The target, from a carboxypeptidase regulatory-like domain-containing protein of Calycomorphotria hydatis: MSRIFALLLLCGTLLSAGCSPKSDGPQRYSLSGVVTYNGQPVEYGQVMLSPDRDKGNSGPASVARIQNGEYETFPGKGVVGGAFKVTITSDNPQNEYSDPIFPPYKTTVELPHEATTHDFVVPVK

The starting binder, an antibody Fv: VH: QVQLQQSGAELVKPGASVKLSCTPSGFGLYKMYIQWVKQRPEQGLEWIGRIFTAIGLTKYDPKFQGKATITADTSSNTAYLQLSSLTSEDTAVYYCASPLFDYENSELREYWGQGTTVTVSS VL: DIEMTQSPSSLGVSVGEKVTMSCKSSQNLLRPVRNRNFLAWYQQKPGQSPKLLIYWASTRASGVPDRFTGTGSGTDFTLTISSVKAEDLAVYYCQQIYEPPLTFGAGTKLELK

The site is mostly one target loop, Asp91 to Pro104, rich in acidic residues and prolines, with Arg65 on a nearby strand. Target Tyr97 sits between the antibody's heavy chain (HC) and light chain (LC). On either side of it, target Glu96 forms a salt bridge with HC Arg50, and target Asp99 pairs with LC Arg34 and LC Arg36. Binder residues carry these chain labels and are numbered sequentially along each chain. Every structure here, and every gain, loss or tie, is a computational estimate rather than a measurement.

The first mutant has tyrosine in place of HC Phe101 and histidine in place of LC Ile97. Binding-wise, it is predicted to be essentially unchanged. HC Tyr101 lies against target Asp99 and Pro100 as the phenylalanine does, and its hydroxyl finds no partner on the target. LC His97 keeps the contact with target Tyr97 and the backbone hydrogen bond to target Asn95, though neighbouring LC Tyr98 loses its own bond to that asparagine. The starting design remains the running best.

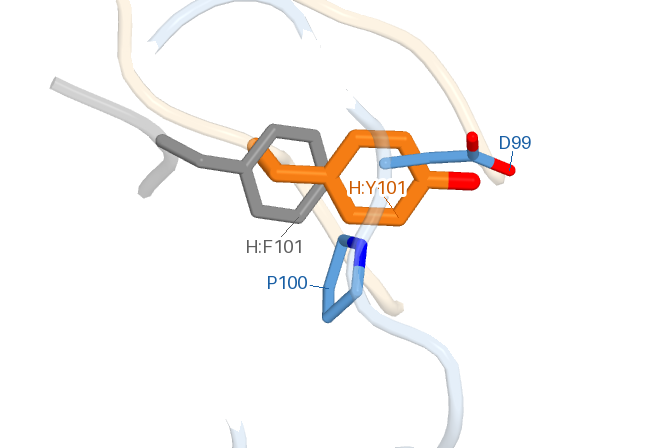
Tyrosine in place of HC Phe101 beside target Asp99 and Pro100, with the old side chain gray, the new one orange and the target blue. Dashes in these pictures mark polar contacts in a single prediction; only those that persist from model to model count as bonds in the text.

Next come proline in place of HC Ala54 and leucine in place of HC Ile55, both in CDR-H2. Relative to the running best, they make a better predicted binder. HC Pro54 gives up a backbone hydrogen bond to target Arg65 and only grazes the strands. HC Leu55 keeps target Arg65 and Pro93 but exchanges Tyr44 for Gln46, which HC Phe52 now reaches too. A better fit against the strands may outweigh the lost polar contacts, including HC Lys31's salt bridge to target Asp91. Both mutations are carried forward.

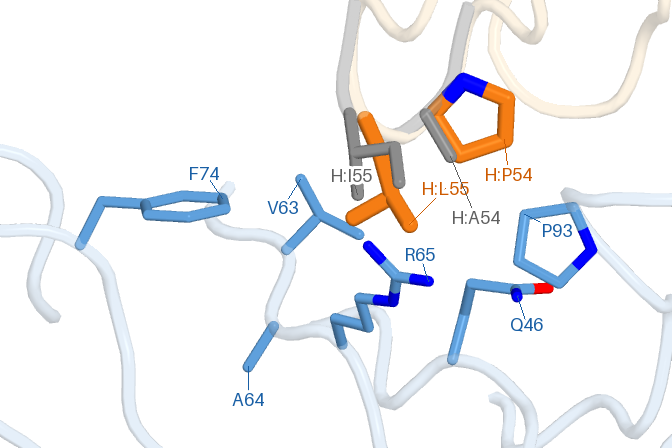
Proline and leucine in place of HC Ala54 and Ile55 near target Gln46, Val63, Arg65 and Pro93, with the old binder laid onto the new pose.

Engineered into the running best, arginine in place of HC Tyr103 and glutamate in place of LC Phe38 are predicted to loosen binding greatly. The original rings cover target Pro100, Phe102 and Pro103, and target Tyr97, respectively. The mutant cannot be placed reliably on the target, so there are no new contacts to read, but charged groups are plausibly poor substitutes on such nonpolar surfaces. Neither is kept.

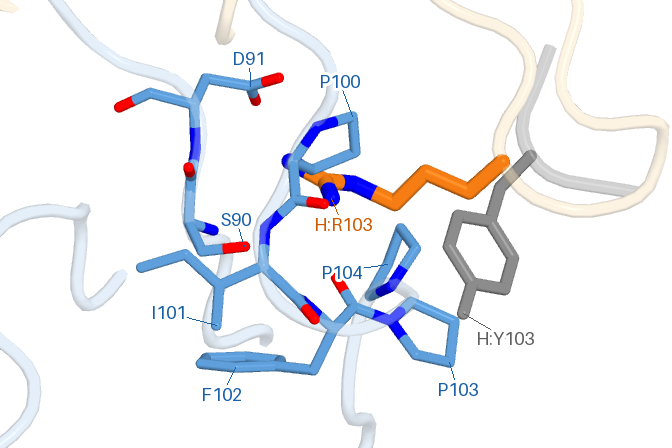
Arginine in place of HC Tyr103, laid onto the earlier pose near target Asp91 and Pro100 to Pro104.

With phenylalanine in place of HC Leu57 and tryptophan in place of LC Arg34, the binder is a far weaker predicted hit. LC Trp34 rests on target Ser98 and Asp99 and bonds to the latter's backbone, but cannot replace the salt bridge. HC Phe57 turns a glancing contact into packing against target Tyr44 and Pro93, while HC Leu55 leaves target Gln46 and Pro93. Either the missing charge or the rearranged CDR-H2 could be responsible, and the pair is dropped.

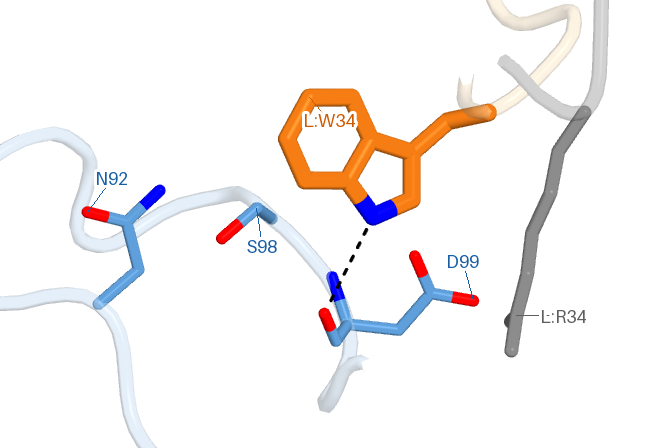
Tryptophan in place of LC Arg34 by target Ser98 and Asp99, with the old binder laid onto the new pose.

Another mutant carries asparagine in place of HC Lys59 and tryptophan in place of HC Pro99. Its predicted binding is impaired. HC Asn59 adds a hydrogen bond to target Gln94, where the lysine now has no lasting contact. HC Trp99 keeps target Tyr97 but loses Glu96, and HC Glu110 no longer bonds to or packs against that tyrosine. The indole may crowd the pocket around it. The running best stands.

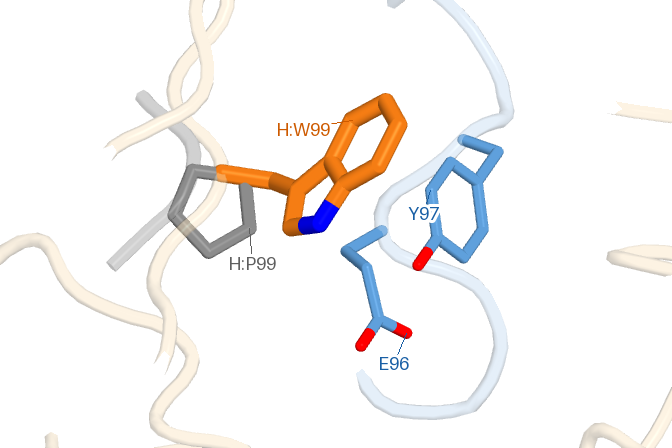
Tryptophan in place of HC Pro99 beside target Glu96 and Tyr97.

Relative to the running best, leucine in place of HC Tyr103 and lysine in place of HC Leu108 make a much poorer predicted binder. No dependable complex emerges, leaving only the old contacts to reason from. Leucine may cover target Pro100, Phe102 and Pro103 less well than a flat ring, and lysine would bring charge to a hydrophobic contact with target Tyr97. Both are discarded.

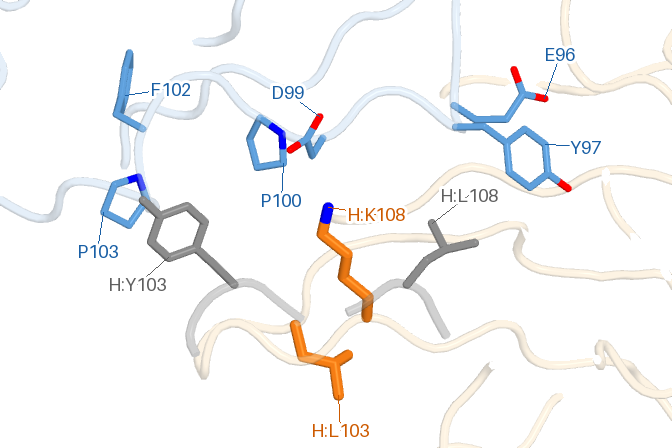
Leucine and lysine in place of HC Tyr103 and Leu108, laid onto the earlier pose near target Tyr97, Pro100, Phe102 and Pro103.

Introduced alone, tryptophan in place of HC Phe101 is predicted to tighten binding. It meets the same target residues, Asp99 and Pro100, and no contact changes elsewhere. The gain belongs to this mutation, perhaps because the indole offers the proline a broader face than phenylalanine or tyrosine can. It joins the running best.

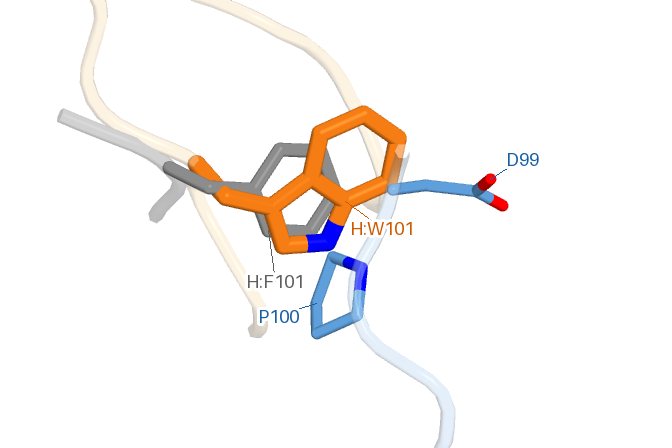
Tryptophan in place of HC Phe101 beside target Asp99 and Pro100.

The binder with alanine in place of HC Tyr30 and tryptophan in place of HC Ser106 is a stronger predicted hit than the running best. HC position 30 makes no persistent contact before or after. Nor does the serine, but HC Trp106 spreads across target Pro100, Ile101, Phe102 and Pro103. Covering this hydrophobic stretch is the likely benefit, although the mutations are not tested apart. Both stay, despite HC Lys31 coming near the like charge of target Lys106.

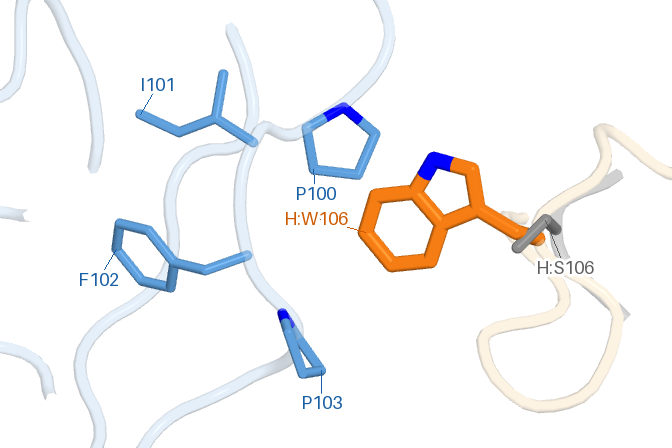
Tryptophan in place of HC Ser106, with target Pro100 to Pro103.

Then come tryptophan in place of HC Tyr33 and isoleucine in place of HC Leu55. Binding-wise, the mutant is computed to be impaired. HC Trp33 touches target Asp91 and Glu96 but lacks the tyrosine's hydrogen bond to the backbone of target Asn92. HC Ile55 holds target Arg65 and Pro93 while losing Gln46 and Val63. Either loss could matter, and neither mutation is retained.

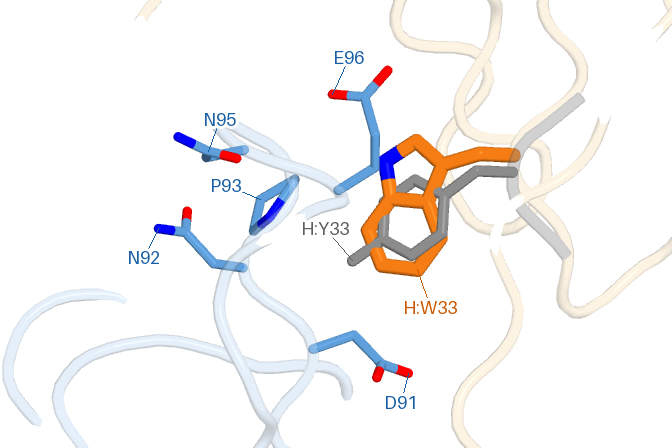
Tryptophan in place of HC Tyr33 among target Asp91, Asn92, Pro93 and Glu96.

Compared with the running best, histidines in place of HC Phe52 and HC Tyr103 give a far poorer predicted binder. HC His52 keeps target Pro93 and hydrogen-bonds to Asp91, but both it and HC Leu55 lose target Gln46. HC His103 keeps target Pro100 and Pro104 and trades Pro103 for Thr89. A new hydrogen bond apparently cannot make up for smaller, more polar rings, and the mutant is set aside.

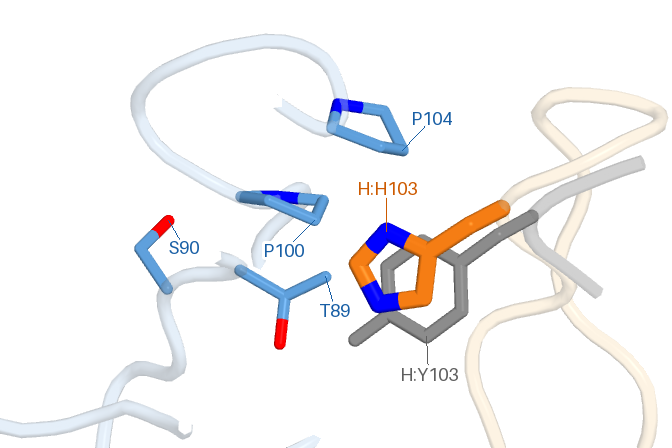
Histidine in place of HC Tyr103 near target Thr89, Pro100 and Pro104, with the old binder laid onto the new pose.

Built into the running best, proline in place of HC Gly28 and phenylalanine in place of HC Leu57 tighten modelled binding. HC Phe57 settles against target Arg65 and Pro93, which the leucine only brushes. HC Pro28, like the glycine, stays off the target, though it might stiffen CDR-H1. Both are carried forward. The same phenylalanine fares badly alongside LC Trp34, which casts suspicion on that tryptophan, although the backgrounds differ too.

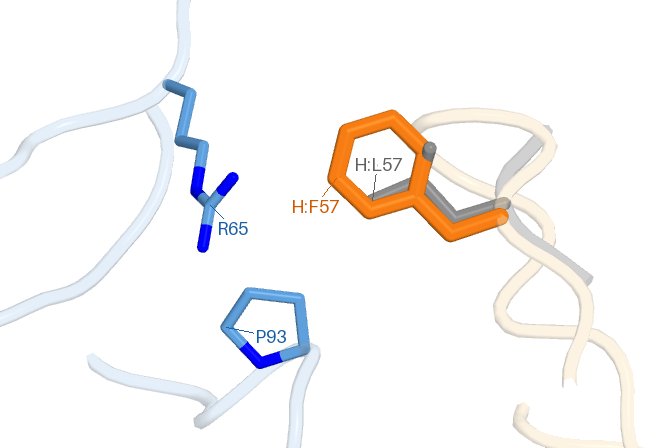
Phenylalanine in place of HC Leu57 beside target Arg65 and Pro93.

With leucine in place of HC Phe52 and valine in place of HC Leu55, the binder is expected to be a much weaker hit. HC Phe52 spans target Gln46, Asp91 and Pro93, whereas leucine just skims the proline. HC Leu55 by now nestles among target Gln46, Val63, Arg65, Phe74 and Pro93, and valine holds none of them. HC Arg50 also loses its bond to the backbone of target Gln94. The smaller side chains seem to leave this patch underfilled, and neither stays.

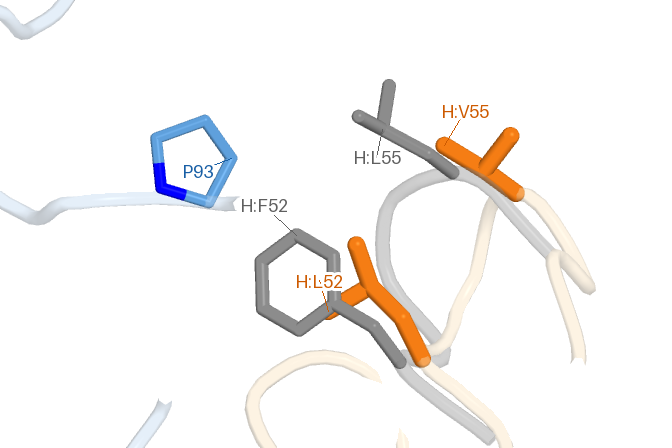
Leucine and valine in place of HC Phe52 and Leu55 near target Pro93, with the old binder laid onto the new pose.

The next mutant has methionine in place of HC Leu55 and arginine in place of HC Leu108. Its predicted binding is severely impaired. HC Met55 keeps none of the leucine's contacts, suggesting that shape matters here as well as hydrophobicity. HC Arg108 still lies against target Tyr97, but hydrogen bonds disappear between LC Trp56 and that residue's backbone, and between LC Ile97 and target Asn95. The new charge may unsettle the pocket. The pair is dropped.

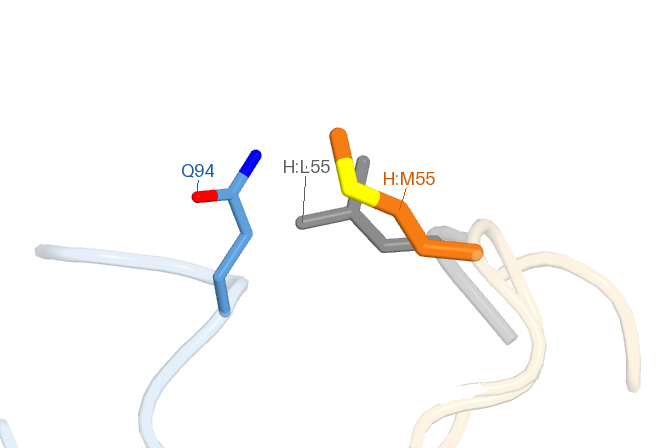
Methionine in place of HC Leu55 near target Gln94, with the old binder laid onto the new pose.

Relative to the running best, isoleucine in place of HC Leu55 and tyrosine in place of HC Trp101 make a poorer predicted binder. HC Ile55, branching closer to the backbone, retains only target Val63 and Pro93. HC Tyr101 keeps target Pro100 but loses Asp99, and HC Trp106 slips off target Pro100 and Ile101, hinting that the tryptophans support each other. The running best is unchanged.

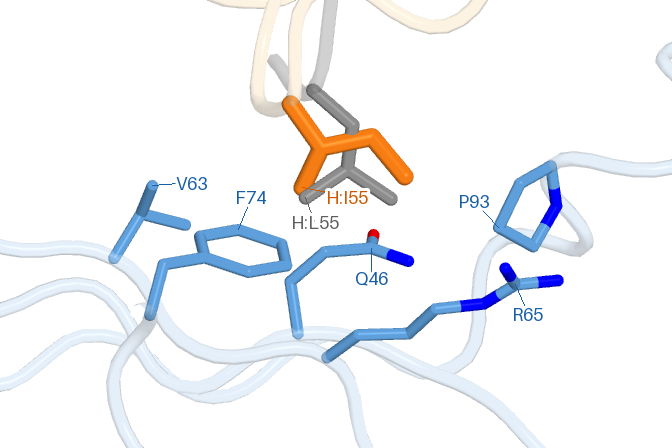
Isoleucine in place of HC Leu55, with target Gln46, Val63, Arg65, Phe74 and Pro93.

Engineered into the running best, tyrosines in place of HC Arg50 and LC Phe38 loosen computed binding. HC Tyr50 hydrogen-bonds along the target backbone from Pro93 to Asn95, but target Glu96 loses its salt bridge and swaps HC Gln35 for HC Trp47 as a hydrogen-bond partner. LC Tyr38 makes only light contact where phenylalanine sits against target Tyr97 and Ser98. The extra neutral bonds seem not to repay the lost charge pairing and packing, and neither mutation is kept.

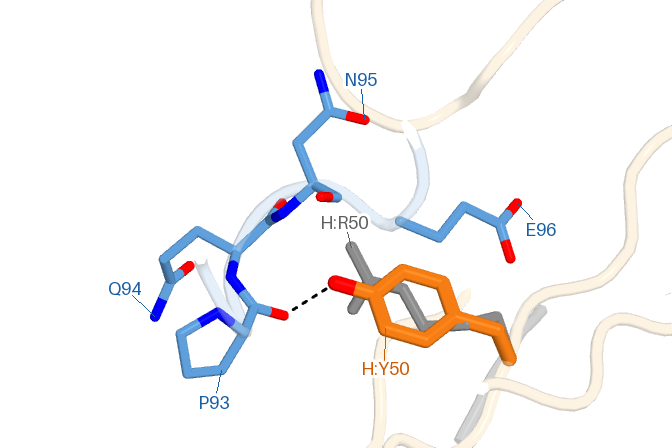
Tyrosine in place of HC Arg50 alongside target Pro93 to Glu96.

The binder with aspartate in place of HC Tyr103 and valine in place of LC Ile97 is a weaker predicted hit. LC Val97 preserves the isoleucine's contacts. HC Asp103 keeps only target Pro104, giving up Pro100, Pro103 and the hydrogen bond that the tyrosine now makes to target Asp91. A short carboxylate beside an acidic loop is the likelier cause, though it is not tested alone. Both are discarded.

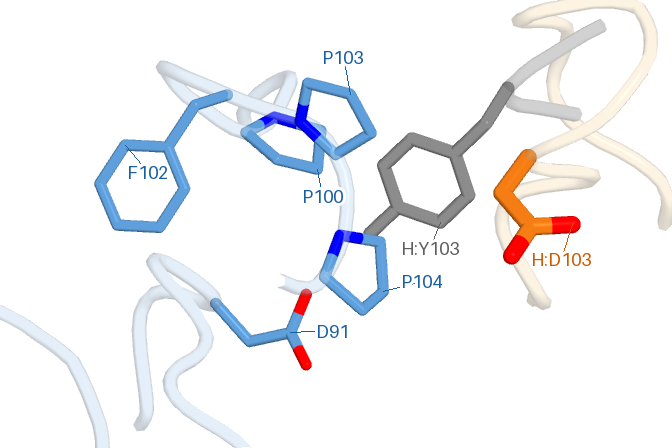
Aspartate in place of HC Tyr103 near target Asp91, Pro100, Pro103 and Pro104.

Valine in place of HC Phe52 is tried by itself. Binding-wise, this mutant is predicted to be greatly impaired. Valine still touches target Pro93 but not Gln46 or Asp91. The effect spreads, with HC Leu55 losing target Gln46 and Pro93 and HC Arg50 losing its bond to target Gln94. Together with the histidine and leucine mutants, this suggests that the phenyl ring helps seat all of CDR-H2. The phenylalanine stays.

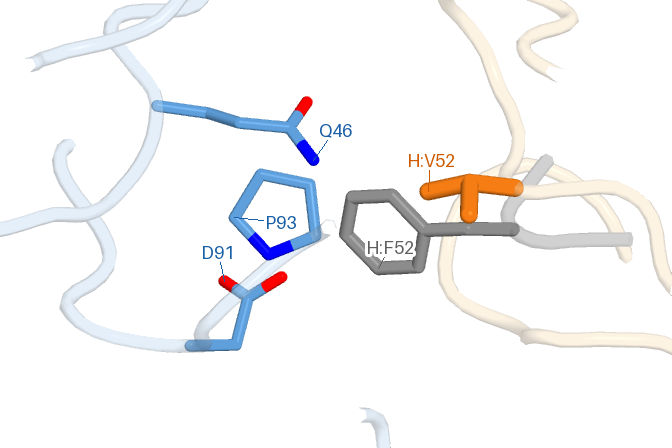
Valine in place of HC Phe52, with target Gln46, Asp91 and Pro93.

The best design overall is the one reached with HC Pro28 and Phe57, and it is predicted to bind far better than the start, with a confidently modelled interface. It also carries HC Ala30, Pro54, Leu55, Trp101 and Trp106, and its light chain is unchanged.

Its sequence: VH: QVQLQQSGAELVKPGASVKLSCTPSGFPLAKMYIQWVKQRPEQGLEWIGRIFTPLGFTKYDPKFQGKATITADTSSNTAYLQLSSLTSEDTAVYYCASPLWDYENWELREYWGQGTTVTVSS VL: DIEMTQSPSSLGVSVGEKVTMSCKSSQNLLRPVRNRNFLAWYQQKPGQSPKLLIYWASTRASGVPDRFTGTGSGTDFTLTISSVKAEDLAVYYCQQIYEPPLTFGAGTKLELK

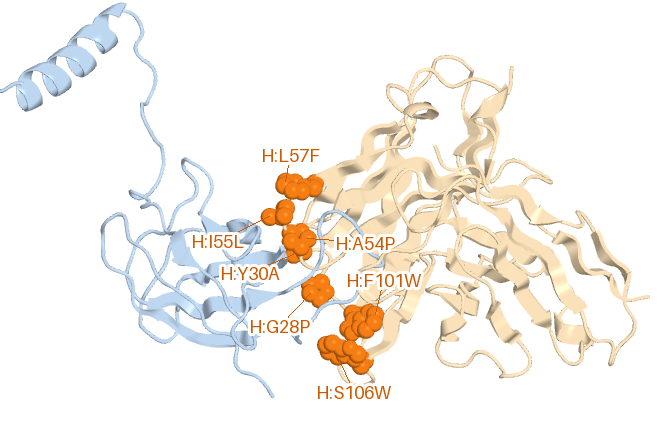
The whole final complex, with the target pale blue, the binder pale orange and the side chains that differ from the start as orange spheres.

Against this target, the predictions favor a preserved polar centre with fuller hydrophobic packing on either side. At the centre, that means positive charge at HC 50 for target Glu96 and at LC 34 and 36 for target Asp99, with HC Tyr33 bonding to the loop's backbone. Target Tyr97 is best served by nonpolar walls, including HC Pro99, HC Leu108 and LC Phe38, and by hydrogen bonds from HC Gln35 and Glu110.

Around target Pro93 and the strands, they favor phenylalanine at HC 52 and 57 and leucine at HC 55. Along target Pro100 to Pro104, they favor broad aromatic faces: tryptophan at HC 101 and 106 and tyrosine at HC 103. Only HC 52 and 101 are tested by single mutations, so the other preferences rest on paired changes and modelled contacts.

The predictions disfavor shrinking HC 52 or 103, exchanging HC Leu55 even for a similar side chain, putting charge on the proline-rich patch, adding charge or bulk around target Tyr97, and trading the central salt bridges for neutral hydrogen bonds.